Client: An arginine on one of the target's helices faces two loops of my nanobody. The target is a methylated-DNA--[protein]-cysteine S-methyltransferase from Actinomycetaceae.

Its sequence is: MLTWTTTSSPLGELMLMATEKGIVRVAFEREGFGAVRERVARALGAGLVEDARPFAEAESQLDGYWSAGRRAFDLPLDWSLTSGFHGEVERLLPSIPYGETLTYSRLAALAGRPKAHRAAASACARNPLPIIVPCHRVTRRDGGLGGYLGGIDAKRFLLDLEKAATR

The starting nanobody is: EVQLVESGGGLVQPGGSLRLSCAASGFTISDYIMAWYRQAPGKGRELVAGIFDGGLLVYADSVKGRFTISRDNAKNTLYLQMNSLRPEDTAVYYCAAFNDRYSGASARSHWGQGTLVTVSS

Predicted structure:
Amino acid sequence: MLTWTTTSSPLGELMLMATEKGIVRVAFEREGFGAVRERVARALGAGLVEDARPFAEAESQLDGYWSAGRRAFDLPLDWSLTSGFHGEVERLLPSIPYGETLTYSRLAALAGRPKAHRAAASACARNPLPIIVPCHRVTRRDGGLGGYLGGIDAKRFLLDLEKAATR
Amino acid sequence: EVQLVESGGGLVQPGGSLRLSCAASGFTISDYIMAWYRQAPGKGRELVAGIFDGGLLVYADSVKGRFTISRDNAKNTLYLQMNSLRPEDTAVYYCAAFNDRYSGASARSHWGQGTLVTVSS
């Protein structure tokens, strides 16, 4: 069973999806929530139920993050939508401290494949759990932000929020 | 002739502490991304902690607050202080060094042979 809800944020509406194991997907409105729900339901072979009750804790932690009172998430996550090297990279992202960044090449090196910076960038771009799993903390070597599933303005917002809180 | 040699592993009770060392030869550790990884039996290798050439520290969530990575550049040695050890920390621990500057024929990563840490009552 795959539950979902939408919640408000400074970035617009977000959609949260969960299995019995935990949060499985976070989506930005620009991705098209209906299309995302169908894609995840198909990938997991699960029926969809709209229910906000399982997300009360996740919403509380997101509120704390927006207010800069919370710097890390403590939520059960379901990693079922990712595997292989992409999953390895995505599991490293929480190790990047709040308010800090790595380059894609440094993330690839940390993942044990220093030559694989394009694959590391792809892993960030395909992260099913943005914000909670902080792919926004990875940037280009030249100082550019790179791509972001929620768009460049969302990525800049998240980085600015974290930088201001750690000044 | 690059070499990383881990030491300090052993058997320890839950709640105990160990300090791992990784002596490096053939290169200068301050020029590299240095990291500790671990691999439990039947499981994949996972990052424990890393220290970048500029001094930035990274930790796996499972060890934050309990483990501390450090280096002594004068001794060319990487350390991992492990406190409040739990049975799930049981693994072979590997020291690793990475250079992210190149694609090419030169070696990009170096690994030690590992040191076993067993946390058991």

Consultant: That is the target's Arg106, numbering sequentially along each chain rather than by an antibody scheme. All the structures and binding changes here are computed, not measured.

Client: The binder's Gly54, in CDR2, has no steady contact with the target. After Gly54Asp, does the nanobody bind more or less avidly?

Consultant: Far more avidly, the predictions say, so this candidate becomes the current lead. Asp54 forms a salt bridge with the target's Arg106, probably reinforcing the one from the binder's neighbouring Asp53.

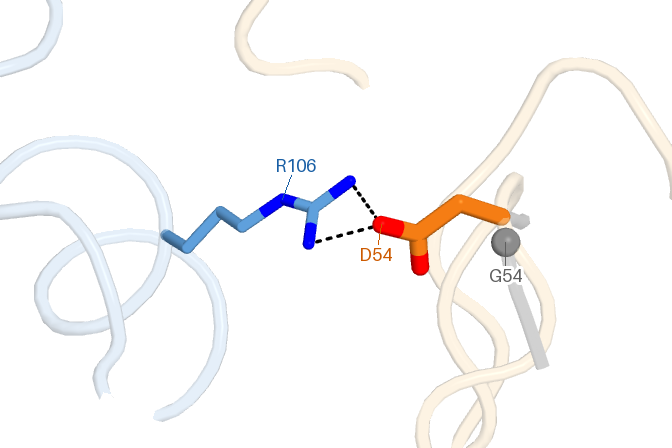
Gly54Asp beside the target's Arg106, with the old residue gray, the new one orange and the target's residues blue. In every panel, a dashed line is a polar contact in that particular model; a bond that most other predictions lack is treated as absent in the text.

Client: Imagine swapping that salt-bridging aspartate through Asp54Phe. How would affinity compare with the current lead's?

Consultant: Predicted affinity is far lower, and no reliable bound arrangement emerges. The ring presumably cannot stand in for the negative charge.

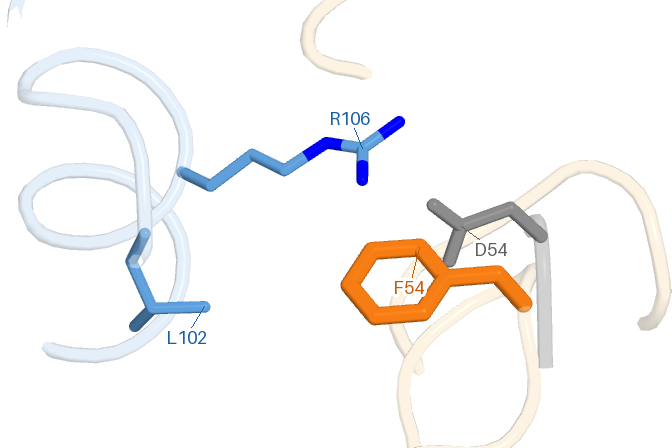
Asp54Phe with the target's Leu102 and Arg106.

Client: The binder's Phe52, also in CDR2, rests against the target's Leu102, Arg106 and Leu110. Would Phe52Trp bind less well?

Consultant: Yes, far less well in the predictions. Its placement on the target is uncertain, but the larger ring may not fit among those side chains.

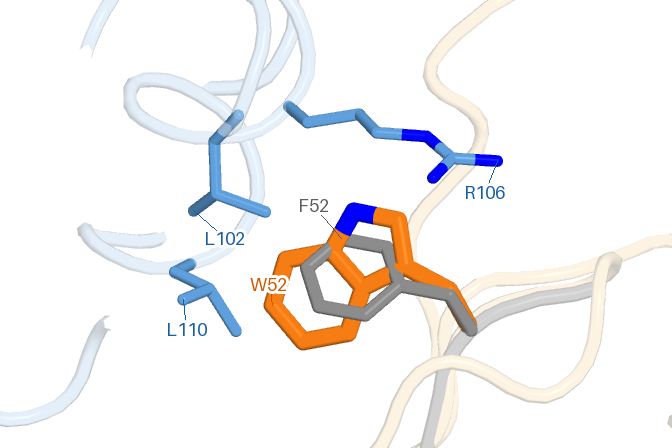
Phe52Trp laid onto the earlier design's pose, with the target's Leu102, Arg106 and Leu110.

Client: In the current lead, CDR3's Asp100 makes a salt bridge and a backbone hydrogen bond to the target's Arg141. Does Asp100Tyr send binding up, down or leave it flat?

Consultant: Predicted binding goes down. Tyr100 lies against the target's Ser105 and Arg106 and hydrogen-bonds to the latter, which apparently does not repay the lost charge pairing.

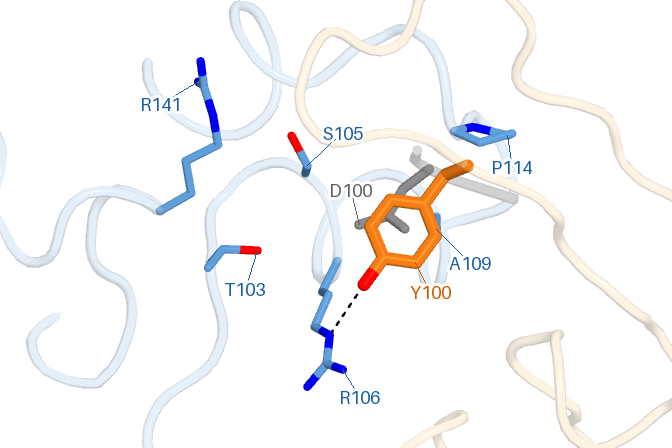
Asp100Tyr with target residues including Ser105, Arg106 and Arg141.

Client: Back to the binder's Phe52, by the target's leucines and Arg106. Is binding more or less avid after Phe52Glu?

Consultant: Much less avid, as modelled, with no dependable docking. An acid might seem to suit the arginine, but it probably sits poorly against the nonpolar leucines.

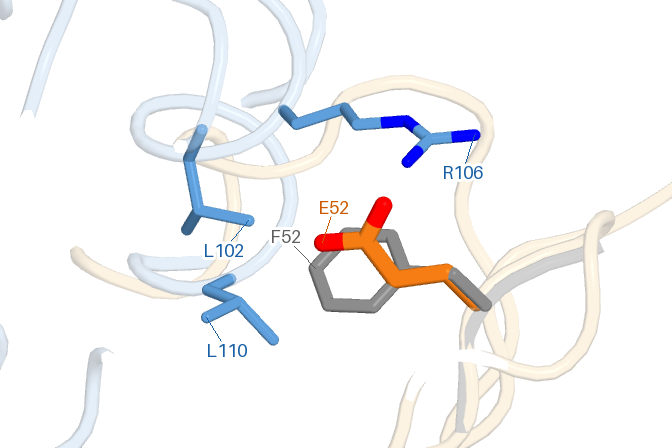
Phe52Glu laid onto the earlier design's pose, with the target's Leu102, Arg106 and Leu110.

Client: The binder's framework residue Val58 touches the target's Ser95 and Leu110. How would a candidate differing only by Val58Ser compare?

Consultant: Its computed affinity is lower. Ser58 hydrogen-bonds to the side chain and backbone of the target's Ser95, and the binder's Leu56 picks up the target's Pro97. The nonpolar contact with Leu110 is gone, though, and may be worth more.

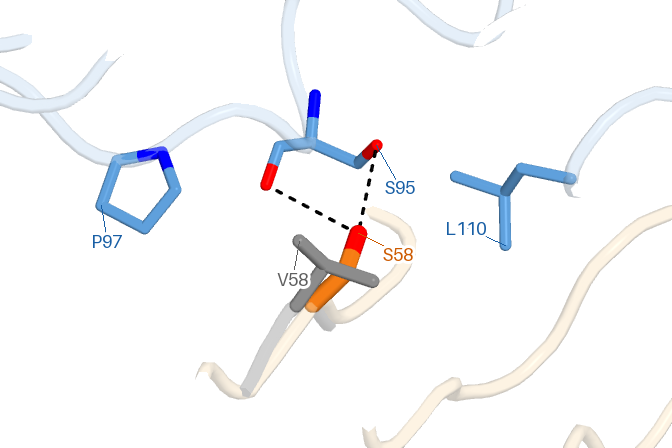
Val58Ser with the target's Ser95, Pro97 and Leu110.

Client: CDR3's Phe98 lies against the target's Ala109, Gly112 and Pro114. Would Phe98Trp weaken binding?

Consultant: Yes, a large loss is predicted. Trp98 hydrogen-bonds to the backbone of the target's Ala109 and contacts Ala109 and Leu110, but leaves Gly112 and Pro114. It may be too bulky for this spot.

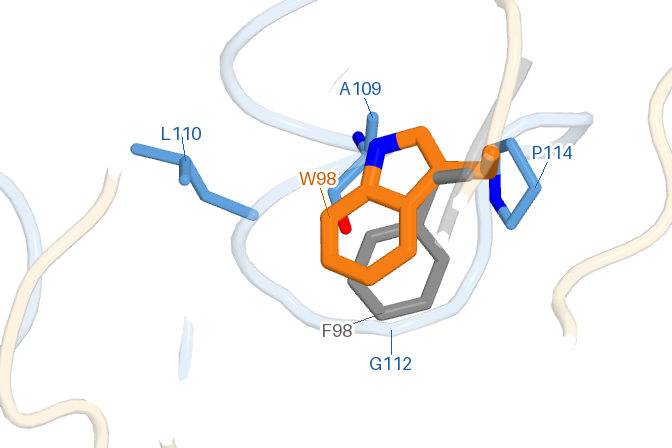
Phe98Trp with the target's Ala109, Leu110, Gly112 and Pro114.

Client: CDR1's Ile33 leans on the target's Arg106. Up, down or flat for Ile33Phe?

Consultant: Sharply down, by prediction. Phe33 meets the target's Ala109 and Leu110 instead. The binder's Tyr37 gains a hydrogen bond to the Ala109 backbone, while its Phe52 loses touch with Leu110, suggesting that the new ring crowds a useful neighbour.

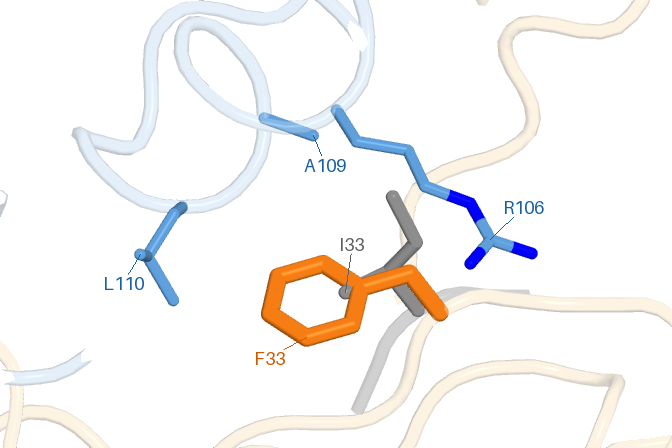
Ile33Phe with the target's Arg106, Ala109 and Leu110.

Client: CDR2's Leu56 sits against the target's Glu100. Does Leu56Lys make the nanobody more or less avid?

Consultant: It is expected to be far less avid. Lys56 still touches Glu100, reaches the target's Leu102 and hydrogen-bonds to the backbone of its Thr101. Those contacts don't explain the loss.

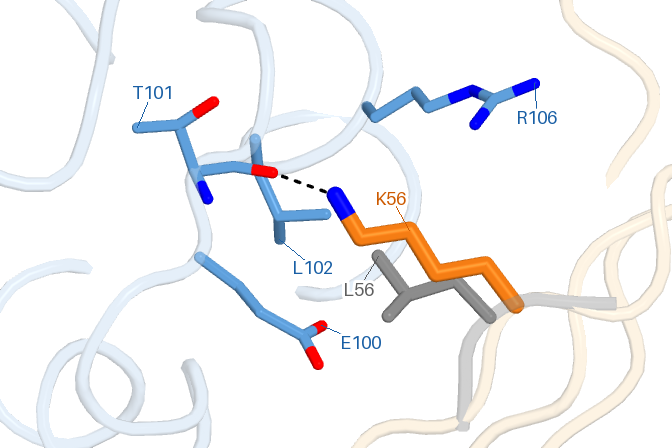
Leu56Lys with the target's Glu100, Thr101, Leu102 and Arg106.

Client: Picture Phe52Gly, at the binder position that meets the target's Leu102, Arg106 and Leu110. How would affinity compare?

Consultant: Modelled affinity is far below the current lead's, and the binding geometry is unresolved. Glycine likely leaves a hollow where the ring was and may loosen the loop.

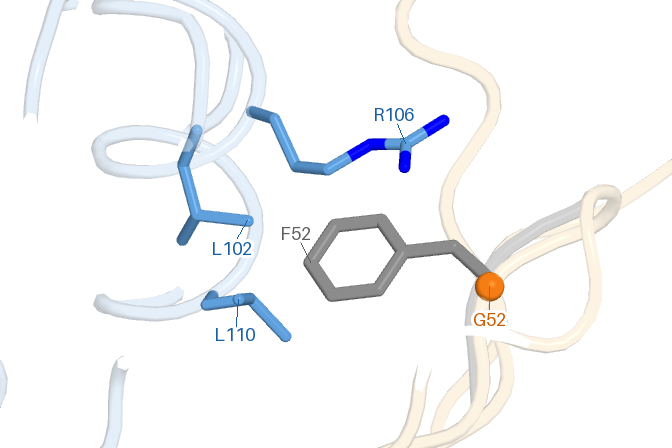
Phe52Gly with the target's Leu102, Arg106 and Leu110.

Client: The binder's Asp54 pairs with the target's Arg106. Would the similarly shaped replacement Asp54Asn bind less well?

Consultant: Yes, much less well, as computed. Asn54 holds no lasting contact, although the binder's Leu56 gains one with the target's Pro97. Since the shape hardly changes, charge is probably what matters here.

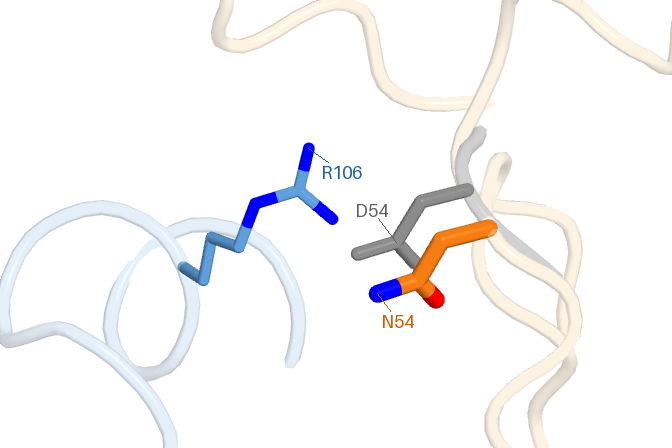
Asp54Asn with the target's Arg106.

Client: The binder's Asp100 holds the target's Arg141 through both side chain and backbone. Which way does binding go with Asp100Pro?

Consultant: Far down, in the predictions. Pro100 makes no stable contact with the target. Proline removes the charge and may also bend CDR3 unfavorably.

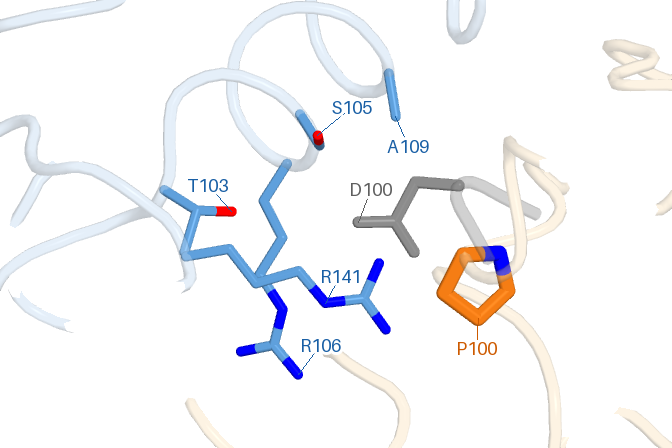
Asp100Pro with target residues including Ser105, Arg106 and Arg141.

Client: Phe52Gln puts a neutral amide where the binder's ring meets the target's leucines and Arg106. More avid or less?

Consultant: Far less avid is the prediction, with no convincing bound position. Like the tryptophan, glutamate and glycine candidates, this points to a need for a nonpolar side chain of phenylalanine's size.

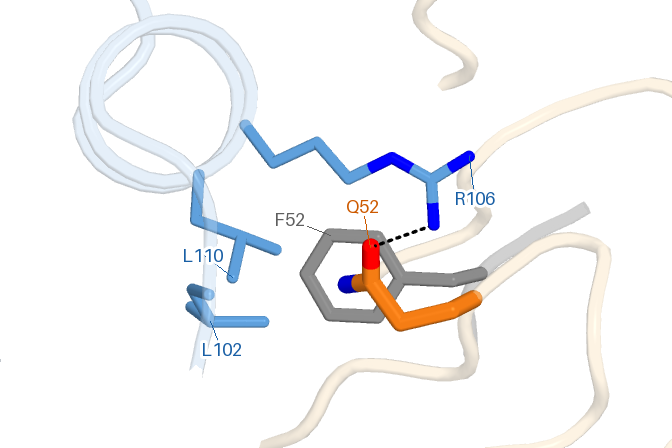
Phe52Gln laid onto the earlier design's pose, with the target's Leu102, Arg106 and Leu110.

Client: The binder's Ala105, in CDR3, only grazes the target's Lys115. Suppose Ala105Ser joins Gly54Asp, still the current lead's sole replacement. How would affinity compare?

Consultant: Predicted affinity is higher, making this the current lead. The new serine also just brushes Lys115, so the contacts offer no clear reason.

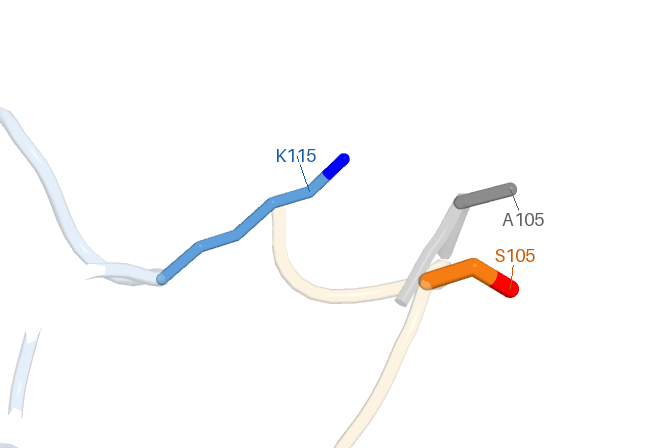
Ala105Ser with the target's Lys115.

Client: In that lead, the binder's Phe98 still covers the target's Ala109, Gly112 and Pro114. Would Phe98His bind less well?

Consultant: No, it is predicted to bind better, and the replacement is kept. His98 gives up Gly112 and Pro114 but stays against the target's Ala109 and hydrogen-bonds to its backbone. Tryptophan makes that bond too, so the advantage may lie in making it with a compact ring.

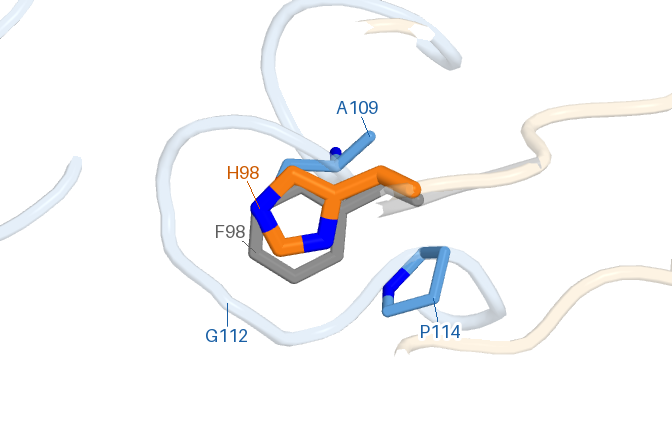
Phe98His with the target's Ala109, Gly112 and Pro114.

Client: Which candidate ranks highest overall?

Consultant: The one carrying Gly54Asp, Ala105Ser and Phe98His, which is predicted to bind far better than the starting nanobody and has a confidently modelled interface.

Its sequence is: EVQLVESGGGLVQPGGSLRLSCAASGFTISDYIMAWYRQAPGKGRELVAGIFDDGLLVYADSVKGRFTISRDNAKNTLYLQMNSLRPEDTAVYYCAAHNDRYSGSSARSHWGQGTLVTVSS

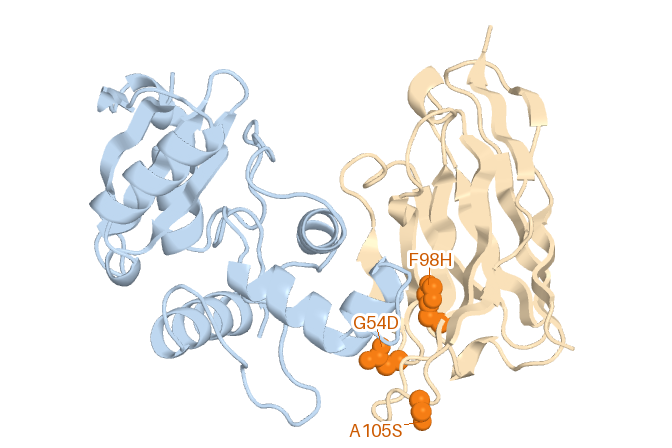
The whole final complex, with the target pale blue, the binder pale orange and the side chains that differ from the start as orange spheres.

Client: So what does this target want from a binder?

Consultant: The predictions favor acidic and nonpolar side chains gathered around the target's Arg106. The binder's Asp53 and Asp54 pair with its charge, Ile33 lies alongside, and Phe52 spans it and the target's Leu102 and Leu110. The binder's framework extends the interface: Leu47 and Val58 rest on Leu110, while Tyr37 and Lys64 hydrogen-bond to the target's backbone at Leu110 and Pro94 respectively. No candidate tests Asp53, Leu47, Tyr37 or Lys64, so their roles rest on modelled contacts alone.

In CDR3, the predictions favor a compact hydrogen-bonding histidine at 98, serine at 105 and aspartate at 100, although that aspartate's partner varies and is the target's Ser105 in the top candidate. They argue against losing the binder's acid at 54 or 100, replacing its Phe52, adding bulky rings at 33 or 98, or placing lysine at 56 or serine at 58. An added hydrogen bond does not by itself improve predicted binding here, particularly when it costs a salt bridge or a nonpolar contact.